# Fitting a minibinder to a Bacillaceae YhcH/YjgK/YiaL family protein

This site on a YhcH/YjgK/YiaL family protein from Bacillaceae mixes two kinds of chemistry. Glutamates crowd its strands and loops, with aromatic and aliphatic side chains lying among them. A binder must cover the nonpolar patches without stranding charged groups away from water or a partner.

Target sequence: MIVNHISQYNSYKGINEKFDKAFEYIQNTNVDHLEPGSYELEGEELFLNVVEYETKNAEERVWESHKKYIDIQIILEGKEFIGYELFDRMTIKEDYNEENDIYFLEGNLQSRVLLQKGDFIICYPQDAHMAGMMVNGQEKVRKAVFKVKL

Starting binder, 92 residues: NEEFDKVKRELKRLRLLFPTVMFFENSPAVEAFLKEARKARRKIKKLIKKVSRGNEDEAALRILRKMLRRIERLIRKAEKLLRKLREEKKKQ

Folding the sequences together gives this model.
């Protein structure tokens, strides 16, 4: 799990070539005009989902992790808390769904980080996460989610 | 076939986006998803017609029909959610 602001990405350059491509894309794109949808960057190896939603209470959110893809989540507008926990400390609520590349999990919310505009989190398969939690009440979030194939 | 591969990848991206759309329950996000999913469904249907009229490749048709069932399931679930969200808005 890596959390930082996009302005600090140079410290992580070279970890994964597709991370470098994803961050180059987001820094060279006018994100204010990037509409919700799905964008192909490199076949199945790298693509981008842009999503909008309103934050909710932690009780309404779900713990998840992915098996075949790494998430790079970047806040484009608004703010949210995201919970983190090691997958091995979680209980599997719903077994792996191959069609959607997702586990649904249960566990305590012990760790969370605030993500604001330009903040990112990189979640590997071992990084269970609960996204979209309210900070100071319900608000709109627009988020870029890059999927990087393992 | 390049067109076949592109539609297959488009379906995969929609499949991976689907949980987010369903769990955040945001009407504009569901509408945007449906627009893209319906576009992908039309492409799949066109490919089925092309393959059926051509060499009738049974393996390709089987895959395309499976893709069609998958996208239709996603559309049906998203349409149900959109109806629910619109009804909740009317009560407010």
């Amino acid at each position: 799990m890596i959390v930082n602001h996009i302005s600090q990405y140079n410290s992580y350059k070279g970890i994964n070539e597709k991370f470098d491509k994803a961050f180059e894309y987001i820094q060279n794109t006018n994100v204010d005009h990037l509409e919700p949808g799905s964008y192909e960057l490199e076949g199945e190896e790298l693509f981008l989902n842009v999503v909008e939603y309103e934050t909710k209470n932690a009780e309404e959110r779900v713990w998840e992790s992915h098996k075949k893809y790494i998430d790079i989540q970047i806040i484009l507008e608004g703010k949210e808390f995201i919970g983190y926990e090691l997958f091995d400390r979680m209980t599997i609520k719903e077994d792996y769904n191959e069609e959607n590349d997702i586990y649904f999990l249960e566990g305590n919310l012990q760790s969370r980080v605030l993500l604001q505009k330009g903040d990112f989190i990189i979640c590997y398969p071992q990084d269970a996460h609960m996204a979209g939690m309210m900070v100071n009440g319900q608000e709109k979030v627009r988020k870029a989610v890059f999927k990087v194939k393992l | 076939n390049e067109e076949f591969d592109k539609v297959k990848r488009e379906l995969k991206r929609l499949r991976l986006l689907f949980p987010t759309v369903m769990f955040f329950e945001n009407s504009p996000a569901v509408e945007a998803f449906l627009k893209e999913a319906r576009k992908a469904r039309r492409k799949i249907k066109k490919l089925i017609k092309k393959v059926s009229r051509g060499n009738e490749d049974e393996a390709a048709l089987r895959i395309l029909r499976k893709m069609l069932r998958r996208i239709e399931r996603l559309i049906r679930k998203a349409e149900k959610l959109l109806r629910k969200l619109r009804e909740e808005k009317k009560k407010q």

The structures and outcomes described here are computational predictions about the interface, not measurements.

The helical binder initially docks mainly through helix 1. Its R9 and R13 pair with target E40, while L16, L17, P19, T20, F23 and F24 supply nonpolar contact. Each design makes one swap in the binder and is compared with the reference, the best design up to that point.

## R70S

R70S, in helix 3, leaves predicted binding about the same. Arginine only grazes target E99, whereas serine hydrogen-bonds to it. Binder R13 and R15 lose hydrogen bonds elsewhere, perhaps offsetting that gain. The reference stands.

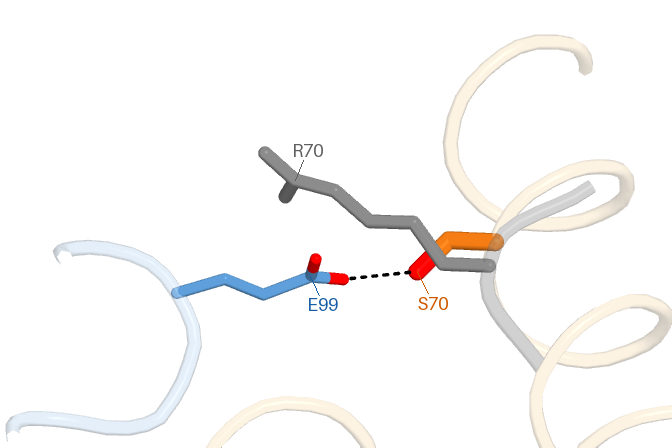
R70S beside target E99, with the old side chain gray, the new one orange and target residues blue. Here and below, any dashes link polar atoms that lie close in one sampled model; a bond that most other predictions lack is treated as absent in the text.

## R70D

R70D also comes out level in the prediction. Aspartate puts a negative charge near target E99, and binder R15 loses its hydrogen bond to that residue's backbone. Tolerance of a charge reversal suggests that position 70 contributes little here. Arginine stays.

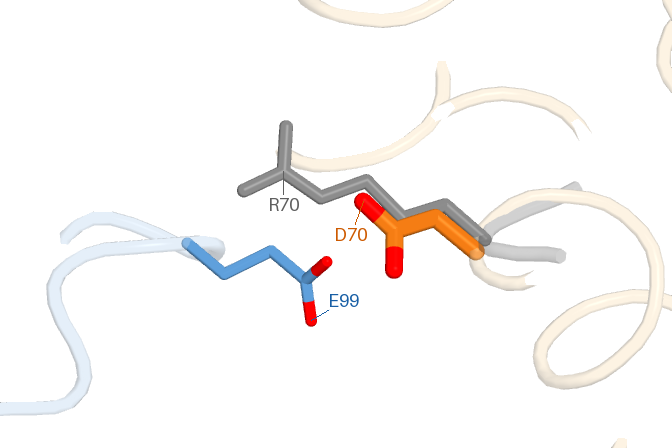
R70D beside target E99.

## L16F

L16F, in helix 1, is expected to make little difference. Phenylalanine keeps leucine's contacts with target F47, Y69, N100 and D101 and also reaches K147. There seems to be room for a ring but no reward for it, and leucine remains.

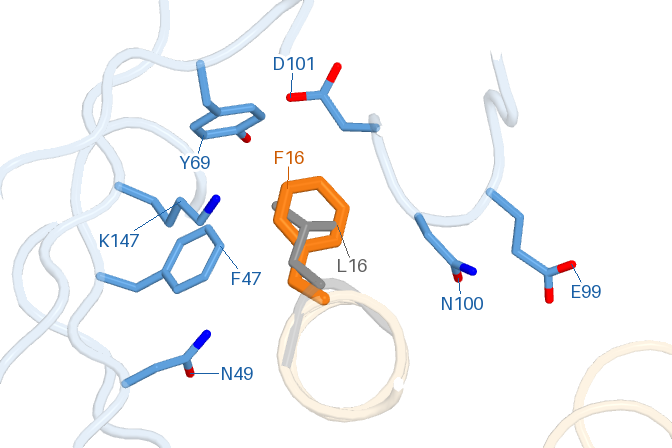
L16F among target residues including F47, Y69, D101 and K147.

## K12H

K12H is predicted to improve binding. The helix 1 lysine forms a salt bridge with target E44 but also sits near the positive K149. Histidine, shorter and usually neutral, gives up the bridge, still touches target E44 and Y69, and hydrogen-bonds to Y69. That bond and relief from repulsion plausibly outweigh the lost ion pair. This design becomes the reference.

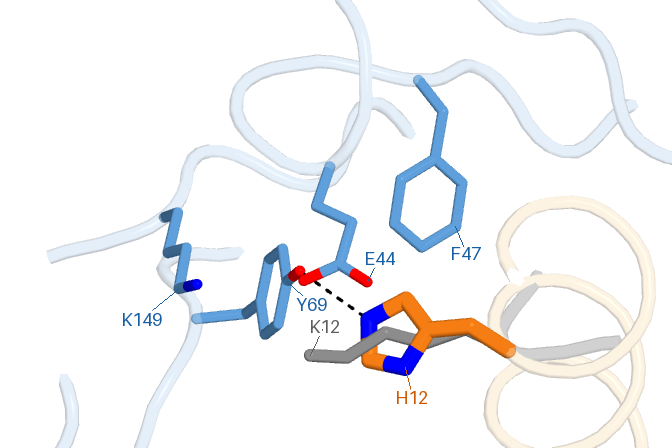
K12H with target E44, Y69 and K149.

## P28R

The P28R design is a better predicted binder. Proline, in helix 2, has no lasting contact with the target. Arginine forms salt bridges with target E35 and E52 and lies against P36, apparently gaining enough to tolerate the nearby positive K140 and R142. The reference now carries H12 and R28.

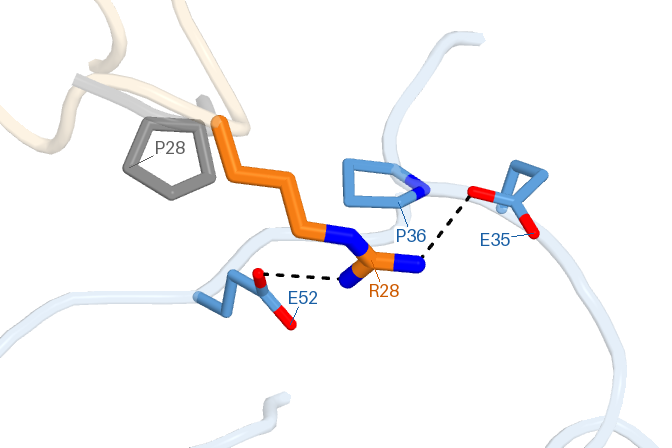
P28R with target E35, P36 and E52.

## P19N

P19N comes out far behind in the prediction. Like proline, asparagine touches target N100 and I102, and it adds a hydrogen bond to the N100 backbone. However, binder R15 loses its backbone hydrogen bond to N100. Proline's rigid, nonpolar ring may shape helix 1 to fit this loop, and it is retained.

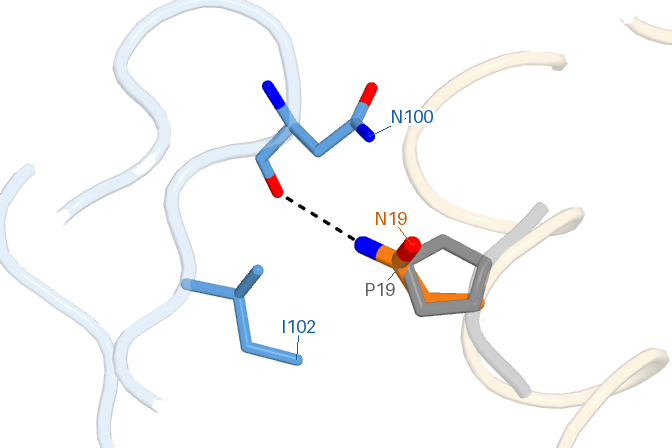
P19N against target N100 and I102.

## L16Q

L16Q is expected to hurt considerably. Glutamine still meets target F47 and Y69 and also touches D101, while binder R15 loses its backbone bond to N100. Since leucine and phenylalanine both suit this aromatic patch, the likely cost is burying a polar amide. The swap is dropped.

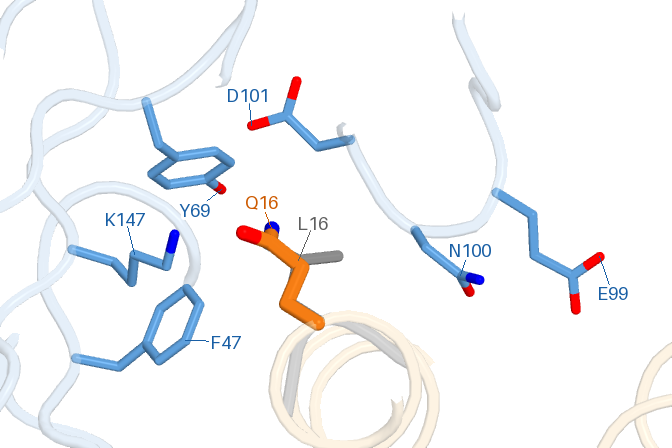
L16Q with target F47, Y69 and D101.

## L17F

L17F gives a poorer predicted binder. Leucine, in helix 1, rests against target G37 and N49; phenylalanine extends that footprint to S38 and V51. Meanwhile binder R13 trades its salt bridge with target E40 for hydrogen bonds to S38, and R9 loses close contact with E40. The ring may disturb its neighbors, and the reference is unchanged.

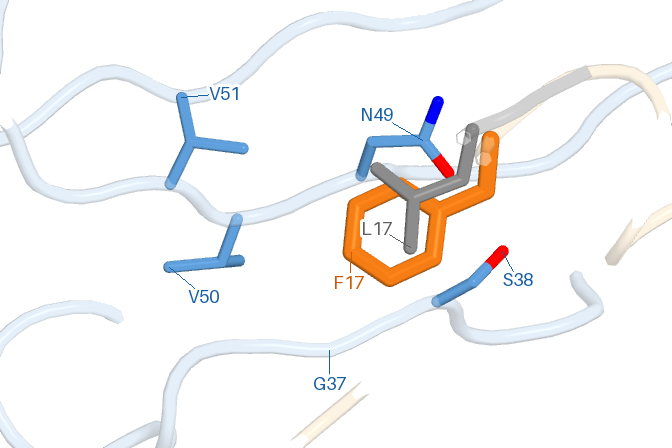
L17F with target G37, S38, N49 and V51.

## R15E

R15E is predicted to impair binding severely. This helix 1 arginine holds a target loop through a salt bridge with E99 and backbone-involving hydrogen bonds to E99 and N100. Glutamate keeps none of these, the binder shifts, and its H12 loses the bond to target Y69. Repulsion from the acidic loop is a likely cause. R15 stays.

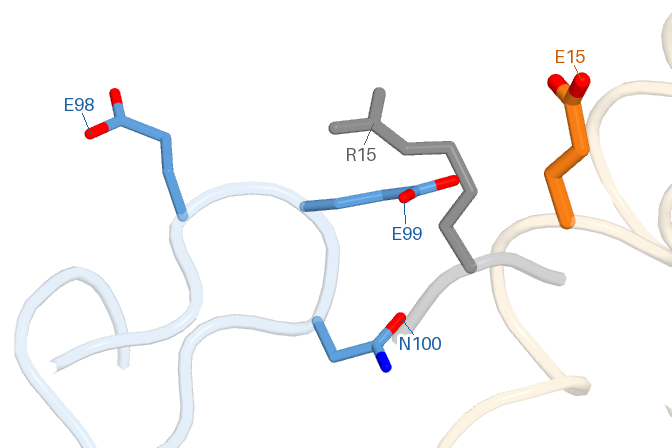
R15E near target E98, E99 and N100.

## L17I

With L17I, the design is expected to be a much weaker binder. Isoleucine keeps target N49 but exchanges G37 for V51, and binder R13 loses close contact with target E40. Branching near the backbone may fit less well than leucine's shape, so the swap is set aside.

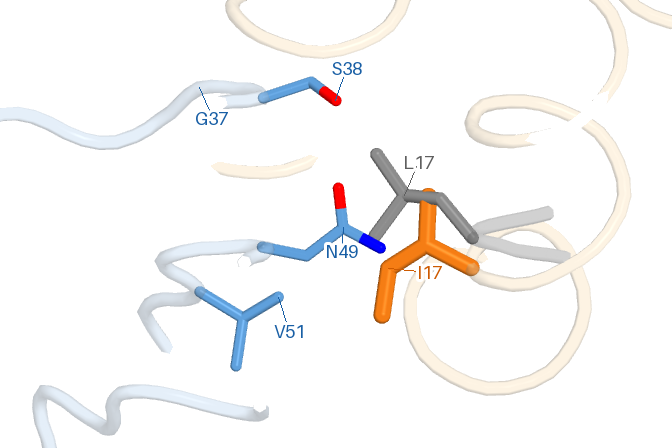
L17I with target G37, N49 and V51.

## L17M

L17M also falls far behind in the prediction. Methionine touches the same target G37 and N49 as leucine, so local contacts do not explain the drop. Farther away, binder R28 loses its snug fit against target P36 and E52, hinting at a subtle change in seating. Leucine is kept.

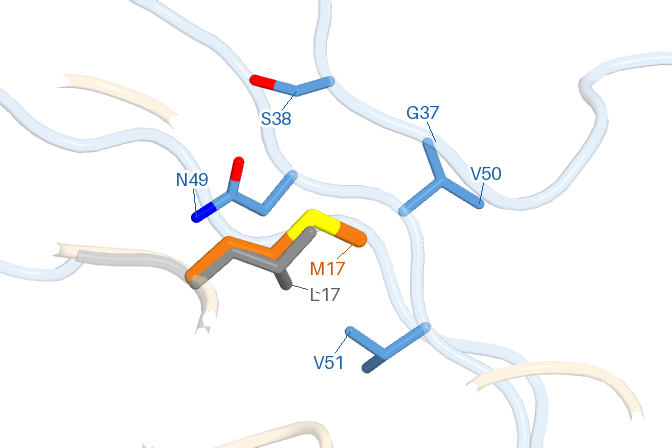
L17M with target G37, S38 and N49.

## R13Q

The R13Q design is a much poorer predicted binder. Arginine, in helix 1, lies across target S38, E40 and F47 and forms a salt bridge with E40. Glutamine retains F47 but offers E40 only a neutral hydrogen bond, and binder R28 loses contacts too. Both charge and reach probably matter, and R13 remains.

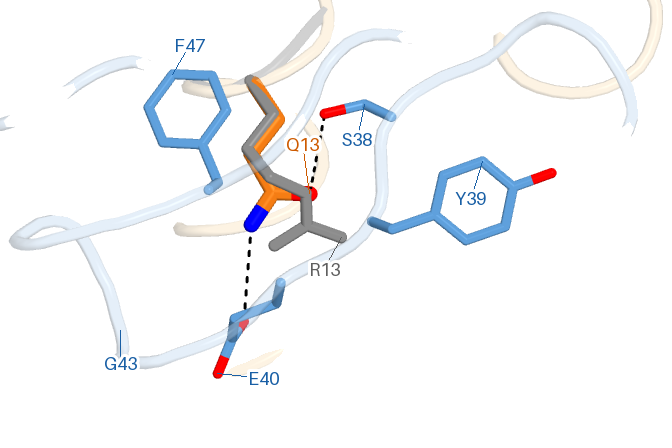
R13Q with target S38, E40 and F47.

## R28K

R28K is expected to hurt. Lysine preserves the charge but makes no persistent target contact, forfeiting arginine's salt bridges with target E35 and E52. Arginine's longer reach and broad guanidinium group may be what lets it span both acids. The reference holds.

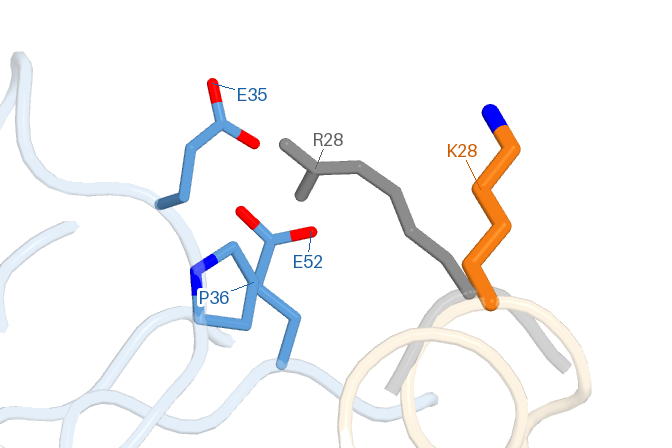
R28K near target E35, P36 and E52.

## L17H

L17H is predicted to impair binding. Histidine touches target N49 and V51 but leaves G37, while binder R28 slips off target P36. A flat, polar ring seems an imperfect substitute for leucine and is not adopted.

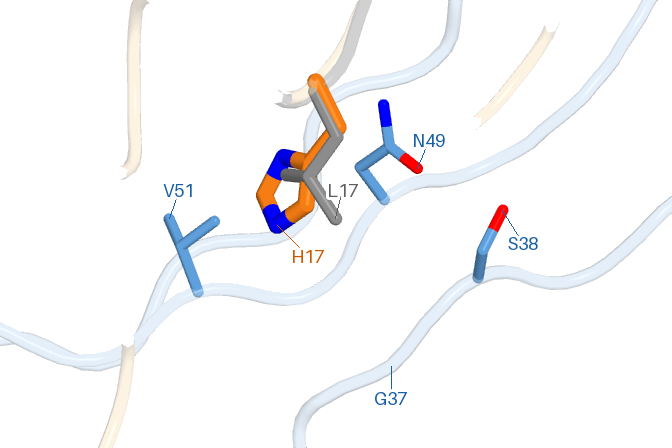
L17H with target G37, N49 and V51.

## L17N

L17N yields a poorer predicted binder. Asparagine retains only target N49, and binder R28 loses close contact with target P36 and E52. Polarity alone cannot explain this position, because nonpolar isoleucine and methionine fare worse still. Leucine's particular shape seems important, and it stays.

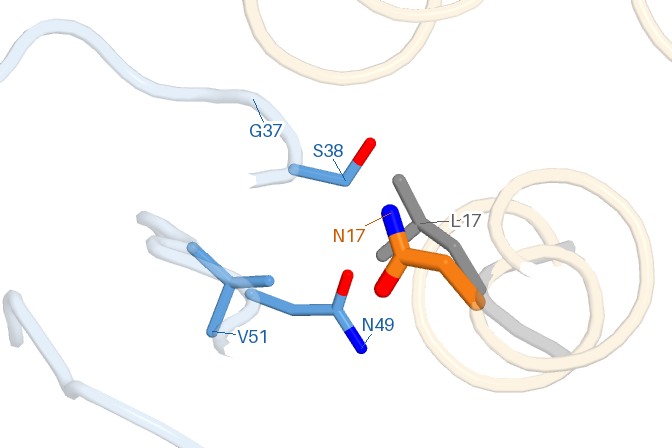
L17N with target G37, S38 and N49.

## E36Q

E36Q comes out ahead in the prediction. The binder's helix 2 glutamate has no stable target contact, whereas glutamine settles against target G37 and hydrogen-bonds to the S38 backbone. Unlike a carboxylate, an amide can donate a hydrogen bond, and losing a negative charge probably helps near this acidic surface. Although binder E25 loses a salt bridge with target K56, this design becomes the reference.

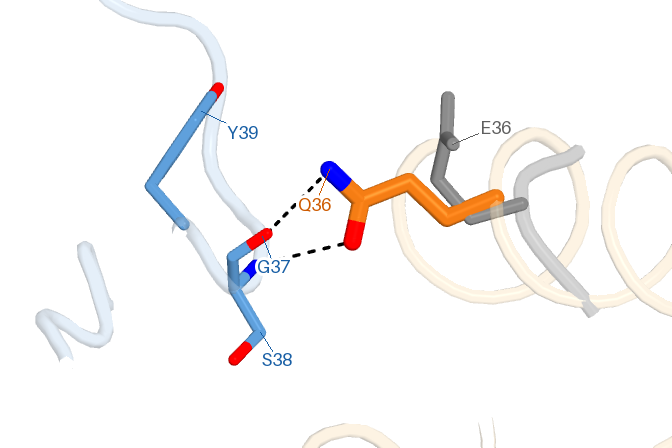
E36Q with target G37, S38 and Y39.

## R15S

R15S leaves predicted binding essentially unchanged. Serine only brushes target E99 and N100, but binder R70 now contacts E99 and hydrogen-bonds to its backbone, perhaps compensating. Alongside R15E, this suggests that an acid at position 15 costs more than simply losing arginine. The swap is not carried forward.

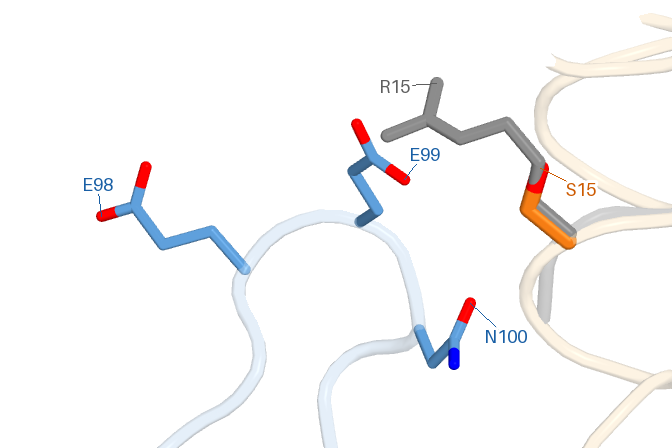
R15S near target E98, E99 and N100.

## What the predictions favor

The best design combines K12H, P28R and E36Q. It is a far better predicted binder than the start, with a confidently modelled interface.

Final binder: NEEFDKVKRELHRLRLLFPTVMFFENSRAVEAFLKQARKARRKIKKLIKKVSRGNEDEAALRILRKMLRRIERLIRKAEKLLRKLREEKKKQ

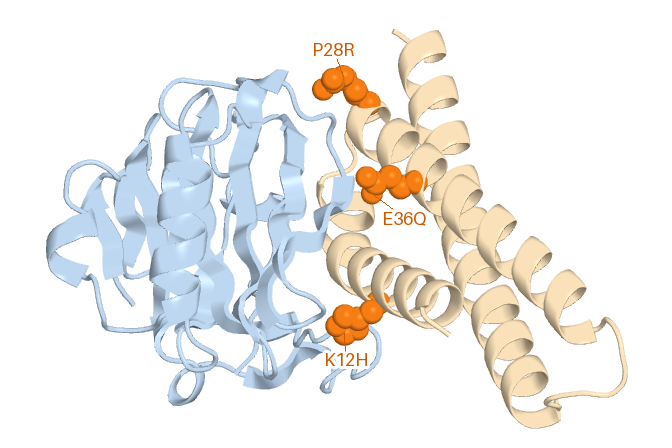
The final complex, with the target pale blue, the binder pale orange and side chains that differ from the start as orange spheres.

The predictions favor a nonpolar center on binder helix 1: leucine or phenylalanine at 16 against target F47 and Y69, leucine at 17 over G37 and N49, and proline at 19 beside N100 and I102. Binder T20, F23 and F24 extend this surface, though no swap tests them.

Around that center, they favor arginine at binder positions 13 and 28, facing target E40 and the E35/E52 pair respectively. Neutral hydrogen-bonding side chains suit binder positions 12 and 36: histidine for target Y69 and glutamine for the S38 backbone. Position 15 accepts arginine or serine, and position 70 appears permissive while R15 is present.

The choices to avoid are glutamate at binder position 15, polar amides at 16 or 19, the tested replacements for L17, and trading R13 for glutamine or R28 for lysine. Added contacts or a matching charge are favored only when the side chain also fits its surroundings.